# Mutating a minibinder against FliW

The target was flagellar assembly factor FliW from Armatimonadota.

Target sequence: MTILGTRFGDIDYSADDIITFEDGMIGFPKHHRYILLNTKPDTAFRWLQSLDEPTLAFLVAFPEMLVSGYSPLIDDRSVSELELTEECPKLLLTTVTIPPGKPNDMTTNLLGPIIVNGATMKAKQVVLQDDAYTVRHRVFAVTEKVAERAVA

Starting minibinder: NSENLSKKQIKDIKELIKIMKKYYEAQENGESSDVKSKIFKKAGKQLAKVLRSLSKDQIDDLFDYIIENAAEYLLIFHAVYVYVQREHPEIFQ

Here is the predicted structure of the unmutated complex.
């Protein structure tokens, strides 16, 4: 299968790659089918490309690679809707916001994760009820700490 | 955004991406710290070359290019960017 005319060109995908959002992303309720691009293992960023609208894609991050111990508590309704079990593979993604003119200050929304059931490929963007996480976590904080240690 | 970069600037950024890809592969292959450090410093030299060719207005265009064309290497890119800030602070004046 191929989606034509994305910002990344024409993209080939299989049915097994399709991530289905029954309710869509927040702000995009009518777009239900997505794929992840840039799938190299152990890398923190992906593009979440809509299959319903070729010009729609979100830059997303794996929050577990940016924040040690990121472990959101998922509400019971979302657990039921996504058919989550203890055993199923789970994927957590968070959208990235790039402030105009200040790309070094880009952030990710830790309060609004996307949760994917890796067995069913069902996904939902949730708003966490726990205020422990911020909507504007700086994605480059981790690389700034590495540079500071190298100076010391 | 990325349309504001010259063909020469884009060529130099593509070379940076190739070096960052080699750094990623060295990490995945479990290469020694010495091998990874040499590749990382080579990426630093290439990024410094890119940054010296940019106007201050084009820093956003650089980030946009990396985000759109090499998002998987974005953390590597930023680590190299911070290294260059430390090693060549004159570029950022």
């Amino acid at each position: 299968m191929t989606i034509l005319g994305t910002r990344f060109g024409d993209i080939d995908y299989s049915a097994d790659d399709i991530i289905t959002f029954e309710d869509g992303m927040i702000g995009f309720p009518k777009h239900h089918r997505y794929i992840l691009l840039n799938t190299k293992p152990d890398t923190a960023f992906r593009w979440l490309q809509s299959l319903d609208e070729p010009t729609l894609a979100f830059l997303v991050a794996f929050p577990e690679m940016l924040v040690s111990g990121y472990s959101p508590l998922i509400d019971d309704r979302s657990v039921s809707e996504l058919e989550l079990t203890e055993e199923c593979p789970k994927l957590l993604l968070t959208t990235v916001t790039i402030p105009p003119g200040k790309p070094n200050d880009m952030t990710t929304n830790l309060l609004g994760p996307i949760i994917v059931n890796g067995a069913t490929m069902k996904a939902k963007q949730v708003v966490l009820q726990d205020d422990a996480y911020t909507v504007r976590h700086r994605v480059f904080a981790v690389t700034e700490k590495v540079a500071e240690r190298a100076v010391a | 955004n990325s349309e504001n970069l010259s063909k020469k600037q884009i060529k130099d950024i593509k070379e940076l991406i190739k070096i960052m890809k080699k750094y990623y592969e060295a990490q995945e292959n479990g290469e020694s710290s010495d091998v990874k450090s040499k590749i990382f410093k080579k990426a630093g030299k290439q990024l410094a070359k890119v940054l010296r060719s940019l106007s201050k207005d084009q820093i956003d265009d650089l980030f946009d290019y990396i985000i759109e064309n090499a998002a998987e290497y974005l953390l590597i890119f930023h680590a190299v960017y911070v290294y260059v800030q430390r090693e060549h602070p004159e570029i950022f004046q």

All structures and binding effects here were computed, and only experiments could confirm them.

## E72Q

The binder's Glu72, in the loop between helices 3 and 4, hydrogen-bonded to target Asn38 and lay against Asn38, Lys40 and Thr43. With glutamine there, predicted binding was much weaker. No reliable pose emerged. Glutamine keeps the size but drops the charge, which suggested that a carboxylate mattered beside Asn38 and the positive Lys40.

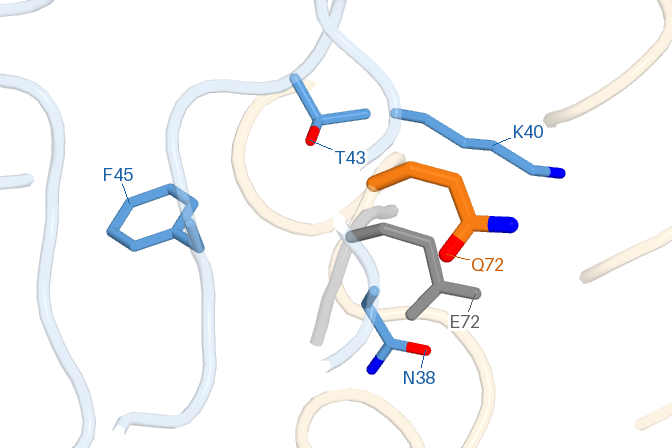
E72Q near target Asn38, Lys40, Thr43 and Phe45, with the old side chain gray, the new one orange and target residues blue. Each close-up shows one of several predicted models, with close polar atoms joined by dashes; the discussion ignores those that don't recur across predictions.

## D60V

Asp60, in binder helix 3, rested on a target loop at Gly101 and Pro103. The valine mutant was far less likely to bind, by the model, and could not be placed confidently. Valine branches at its beta carbon and suits helices poorly, a possible cause. The starting design remained the incumbent, the best so far.

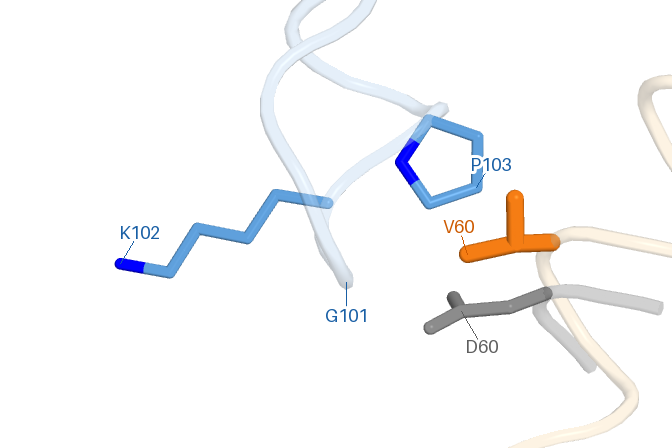
D60V beside target Gly101, Lys102 and Pro103.

## E68P/R86I

In the binder, Glu68 of helix 3 grazed target Arg7, Phe8 and Trp47, while Arg86 of helix 4 touched Val151. Predicted binding weakened. The pose changed, with Ile86 against target Leu56 and Phe58 and Pro68 making no lasting contact. Proline may have distorted the helix, but the two effects could not be separated.

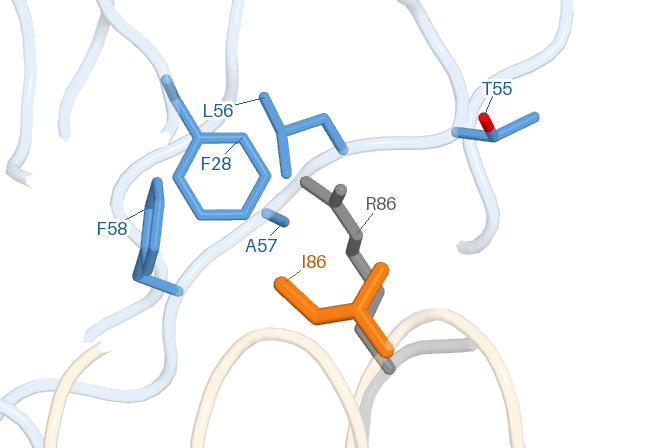
R86I near target Thr55, Leu56 and Phe58, with the old binder laid onto the new pose.

## E28R

Glu28, in binder helix 1, sat close to another negative side chain, target Asp42. Arginine strengthened predicted binding, and this mutant became the incumbent. Arg28 formed a salt bridge with Asp42 and leaned on Pro41, so turning repulsion into attraction was the likely reason. Elsewhere, binder Leu74 picked up target Met106, and binder Ile67 lost Leu59.

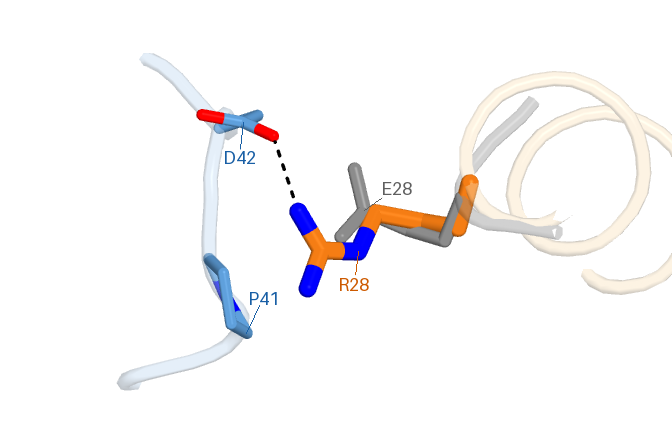
E28R beside target Pro41 and Asp42.

## E72Y/L74V

This pair replaced the binder's Glu72, partner of target Asn38, and Leu74, which packed from helix 4 against target Phe45, Met106 and Phe140. The model rated binding far less likely than for the incumbent and found no dependable pose. Tyrosine removed the carboxylate and valine shortened a hydrophobic side chain; either could have been responsible.

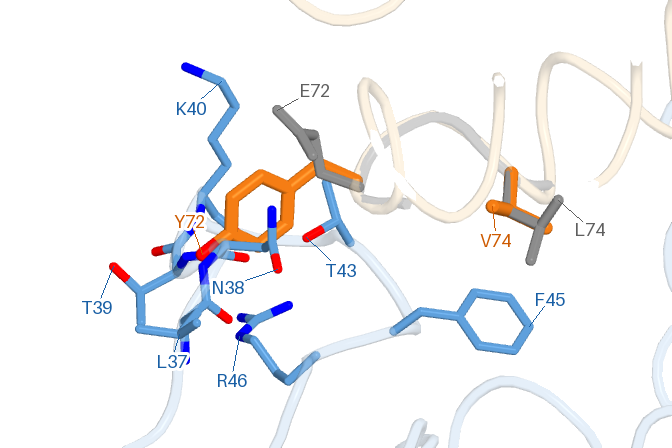
E72Y/L74V laid onto the earlier pose, near target Asn38, Lys40, Thr43 and Phe45.

## E72Q again

Glutamine was next tested in the binder carrying Arg28, where Glu72 still met target Asn38, Lys40 and Thr43. Once more, predicted binding fell sharply. This time there was a pose to inspect: Gln72 kept Lys40 and Thr43 but lost Asn38 and its hydrogen bond, while binder Tyr73 slipped off Lys40. The carboxylate apparently helped hold this loop against the target.

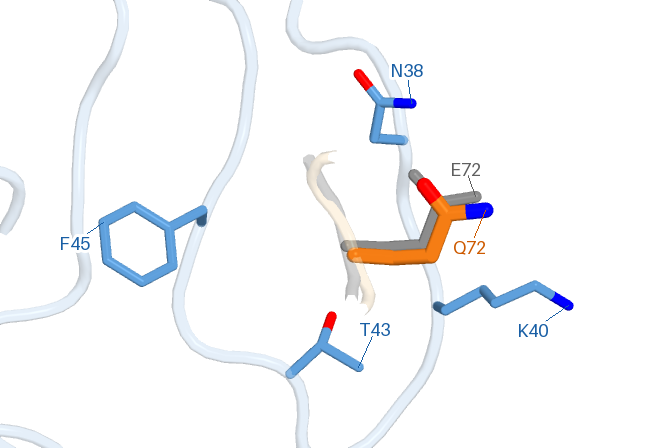
E72Q among target Asn38, Lys40, Thr43 and Phe45.

## D60G/A71M

Binder Asp60 lay on target Gly101 and Pro103, and Ala71, in the loop after helix 3, only brushed Phe45, Trp47 and Leu59. The mutant was less likely to bind, by the model.

Gly60 scarcely reached Pro103. Met71 packed against target Asn38, Phe45, Arg46, Trp47 and Leu59, and binder Phe63 gained Phe140. However, binder Ile67 lost Ile98 and Met106, and Glu72 lost its hydrogen bond. Methionine may have displaced its neighbors, or glycine may have loosened the helix.

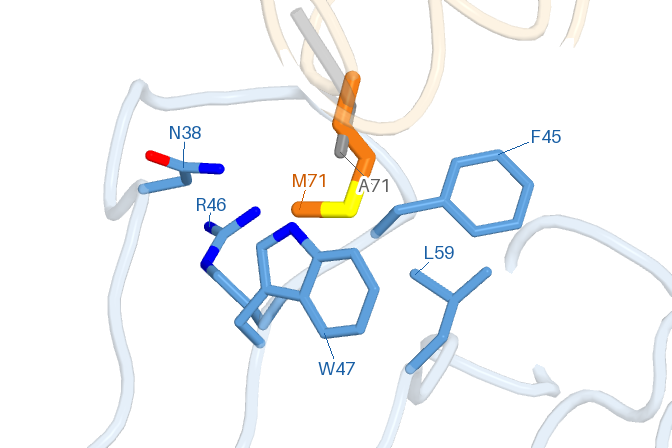
A71M against target Asn38, Phe45, Arg46, Trp47 and Leu59.

## E72D/L74F

Here the binder's Glu72, which bonded to target Asn38, was shortened, and Leu74, on Phe45, Met106 and Phe140, was enlarged. Predicted binding was much weaker, with no trustworthy pose. Aspartate retained the charge but perhaps lacked the reach; alternatively, the phenylalanine ring may not have fitted.

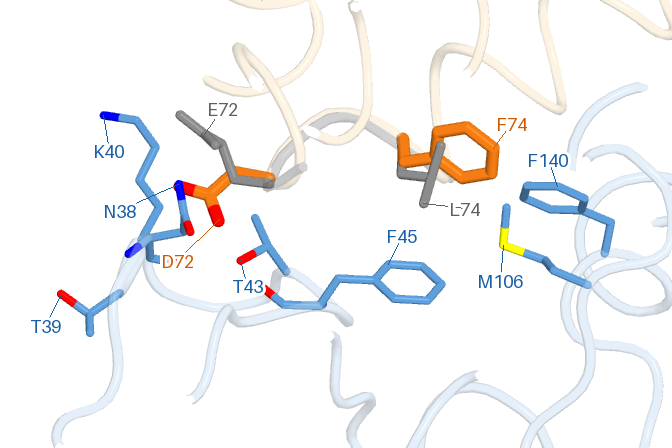
E72D/L74F laid onto the earlier pose, near target Asn38, Lys40, Phe45, Met106 and Phe140.

## I67N/E68I

Binder Ile67 made a backbone hydrogen bond to target Trp47 and nestled against Trp47, Ile98 and Met106. Its neighbor Glu68 skimmed Arg7, Phe8 and Trp47. By the model, this mutant was much less likely to bind, and its placement was uncertain. Burying polar asparagine in a hydrophobic patch would be costly, though Ile68 may have contributed.

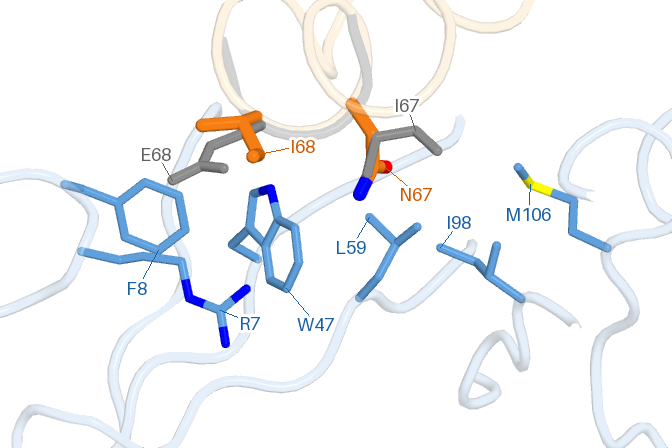
I67N/E68I laid onto the earlier pose, near target Phe8, Trp47, Ile98 and Met106.

## V82N

Val82, in binder helix 4, made only glancing contact with target Ala147. Asparagine brought a large drop in predicted binding and left no convincing pose. So light a contact did not explain the loss; the polar side chain may have disturbed the binder's own packing.

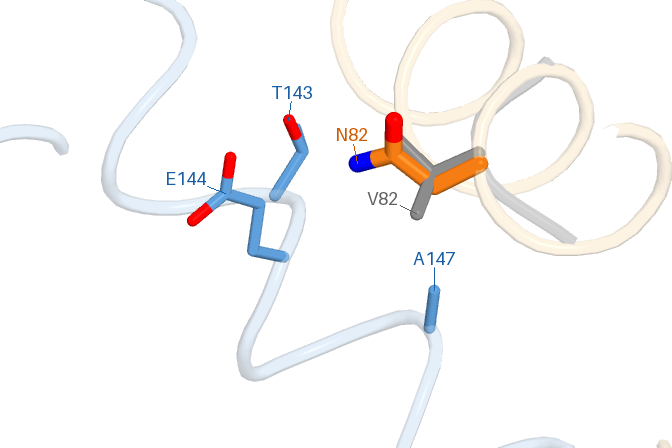
V82N laid onto the earlier pose, near target Thr143, Glu144 and Ala147.

## L74I

Binder Leu74, seated on target Phe45, Met106 and Phe140, was exchanged for its isomer. Predicted binding became far weaker. Ile74 kept both phenylalanines but traded Met106 for Leu59, while binder His78 and Arg86 gained contacts with target Asn104 and Glu148, respectively. These shifts hardly accounted for the size of the loss. Since the isomers are similarly hydrophobic, side-chain shape probably mattered.

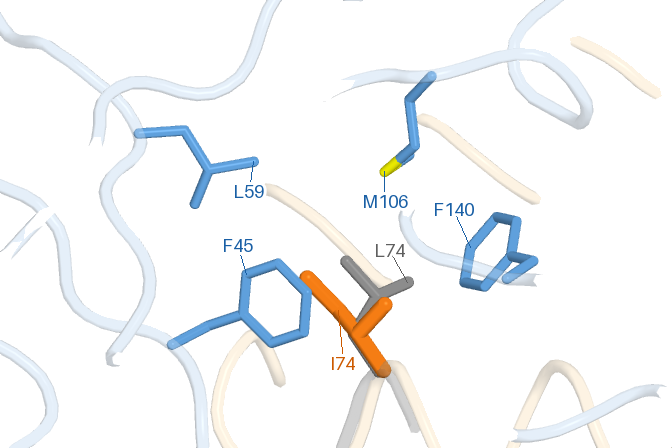
L74I among target Phe45, Leu59, Met106 and Phe140.

## D60N/I67V

Both mutations fell in binder helix 3, where Asp60 touched target Gly101 and Pro103, and Ile67 touched Trp47, Ile98 and Met106. Predicted binding was essentially unchanged, so the E28R design stayed the incumbent. Asn60 preserved both contacts, and Val67 kept the backbone hydrogen bond and gave up only Met106. Unless the effects cancelled, neither the charge at 60 nor the extra carbon at 67 was essential.

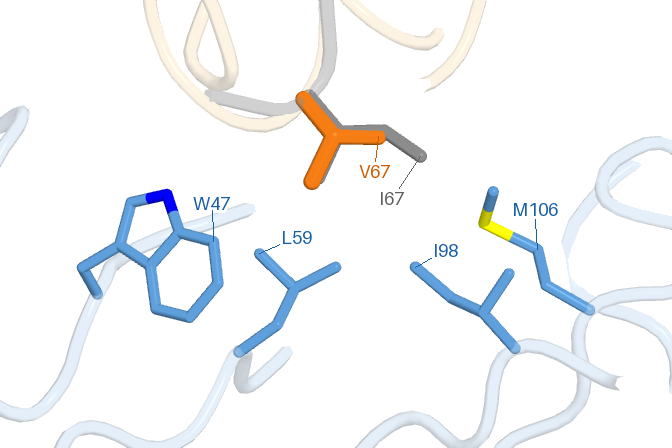
I67V beside target Trp47, Leu59, Ile98 and Met106.

## F63W/A71E

Phe63, in binder helix 3, lay against target Pro103 and Asn104, while Ala71 sat at the edge of Phe45, Trp47 and Leu59. Binding became far less likely, by the model, which settled on no clear pose. A charge facing those hydrophobic residues was a plausible cause, but this mutant alone could not clear the tryptophan.

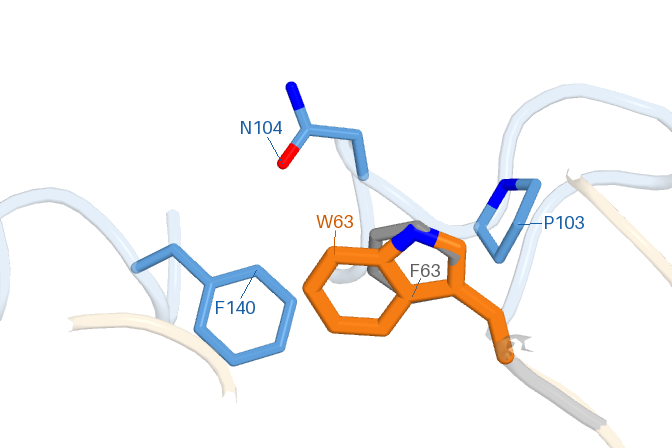
F63W laid onto the earlier pose, near target Pro103, Asn104 and Phe140.

## Y24K/E72K

Tyr24, in binder helix 1, hydrogen-bonded to the backbone of target Pro41 and shared Lys40 and Thr43 with binder Glu72. With lysine at both positions, predicted binding was much weaker. No pose was credible. The pair removed an aromatic ring and a carboxylate, and both new positive charges might have repelled target Lys40.

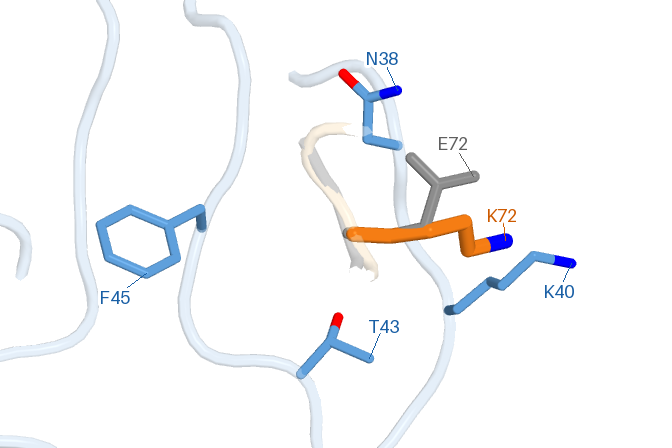
E72K laid onto the earlier pose, near target Asn38, Lys40, Thr43 and Phe45.

## F63W/E68L

Binder Phe63, on target Pro103 and Asn104, again became tryptophan, now with a change at Glu68, which had little contact with Arg7, Phe8 and Trp47. This mutant was more likely to bind, by the model, and took over as the incumbent.

Trp63 kept the old contacts and added target Phe140, and Leu68 settled on Phe8, although binder Asp60 lost Pro103. Covering more hydrophobic surface probably helped, but neither mutation could be credited alone. Since Trp63 was tolerated here, Glu71 became the likelier cause of the loss with F63W/A71E.

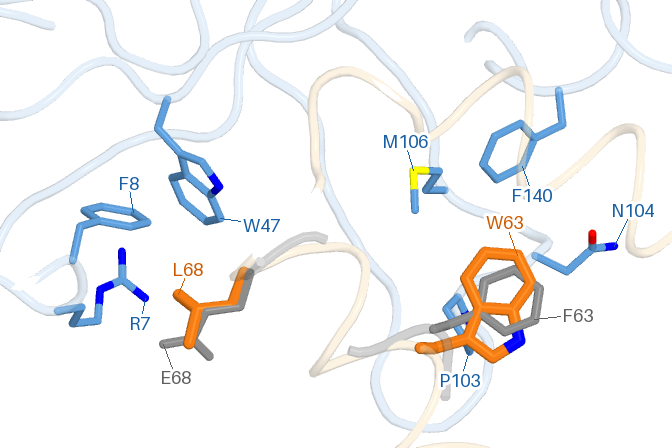
F63W/E68L near target Arg7, Phe8, Trp47, Pro103, Asn104 and Phe140.

## L68W/A71I

In the new incumbent, Leu68 rested on target Phe8, and Ala71 lightly touched Asn38, Phe45, Trp47 and Leu59. Enlarging both left predicted binding about where it was, and neither change was kept. Trp68 spread across Arg7, Phe8 and Trp47, and Ile71 pressed on the residues alanine had grazed, but binder Ile67 lost Met106. The added packing may have been offset by crowding.

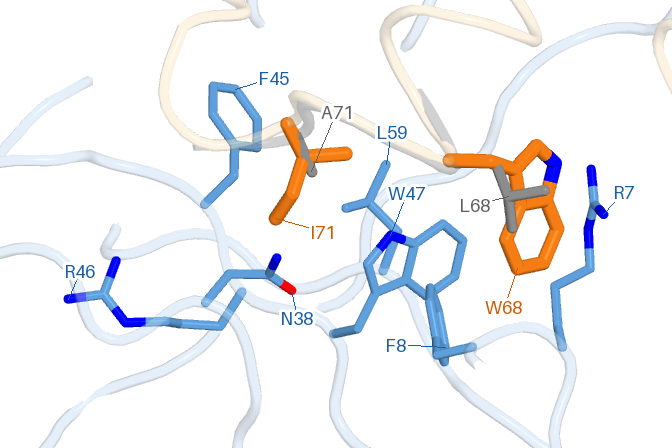
L68W/A71I near target Arg7, Phe8, Asn38, Phe45, Trp47 and Leu59.

## L74M/A79R

Along binder helix 4, Leu74 contacted target Phe45, Met106 and Phe140, and Ala79 contacted Val146. The pair gave weaker predicted binding. Met74 retained only Phe45, and Arg79 found no stable partner. Binder Leu75 also lost Phe140 and Thr143, and Ile67 lost Met106. A long, charged arginine may have pushed the helix away, or methionine may have fitted less snugly than leucine.

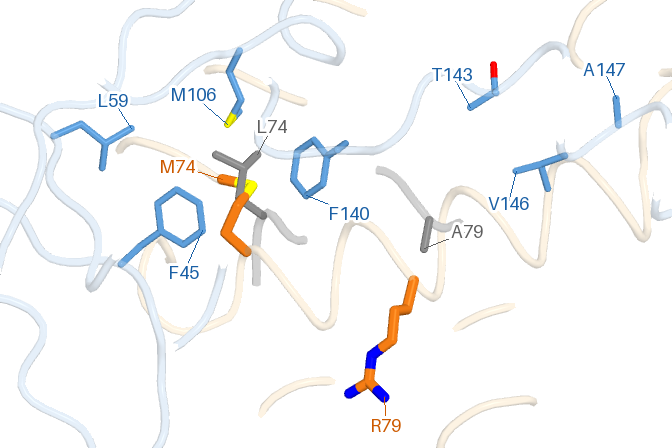
L74M/A79R near target Phe45, Met106, Phe140, Thr143 and Val146.

## S33K/D60L

Ser33, in binder helix 2, had no persistent target contact, and Asp60 by now touched only target Gly101. Predicted binding grew stronger, making this mutant the incumbent. Lys33 likewise stayed off the target, whereas Leu60 covered both Gly101 and Pro103. Leucine could pack on the proline ring and suits a helix better than valine or glycine, which would fit the earlier results. An indirect contribution from Lys33 remained possible.

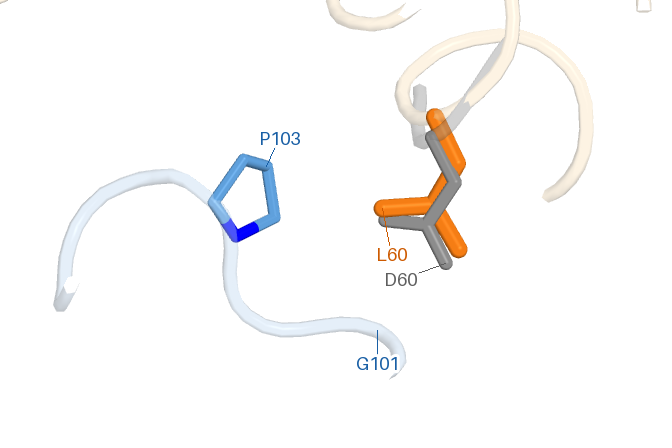
D60L beside target Gly101 and Pro103.

## The final design

The best design overall carried E28R/S33K/D60L/F63W/E68L. By the model, it was far more likely to bind than the starting design, and its interface was predicted with confidence.

Final sequence: NSENLSKKQIKDIKELIKIMKKYYEAQRNGESKDVKSKIFKKAGKQLAKVLRSLSKDQILDLWDYIILNAAEYLLIFHAVYVYVQREHPEIFQ

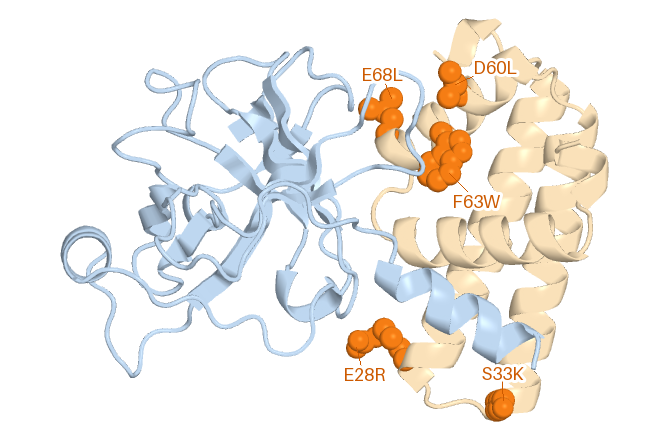
The final complex, with the target pale blue, the binder pale orange and side chains that differ from the start as orange spheres.

## What FliW wants from a binder

The predictions favored charge matching along the target loop from Asn38 to Thr43. This meant arginine at binder position 28, opposite Asp42, and glutamate at 72, bonding to Asn38 beside Lys40. Every mutant that replaced Glu72 was predicted to bind much more weakly. Binder Tyr24 and Tyr73 also packed on Lys40.

Along helix 3, the model preferred hydrophobic side chains: leucine at 60 on target Gly101 and Pro103, tryptophan at 63 reaching Phe140, isoleucine or possibly valine at 67 on Trp47 and Ile98, and leucine at 68 on Phe8. These preferences came from paired mutations. Alanine sufficed at 71.

On helix 4, the predictions favored keeping leucine at 74, against target Phe45, and valine at 82, against Ala147, with a small residue apparently suiting 79. Binder Leu75, packed between target Phe45, Phe140 and their neighbors, and His78, hydrogen-bonded to Asn104 and Thr143, also carried the interface but were never varied.

Single mutations argued against valine at 60, glutamine at 72, isoleucine at 74 and asparagine at 82. Paired ones cautioned, less firmly, against a polar residue at 67, proline at 68 and charge at 71 or 79. Extra bulk at 68 and 71 added contacts without improving predicted binding.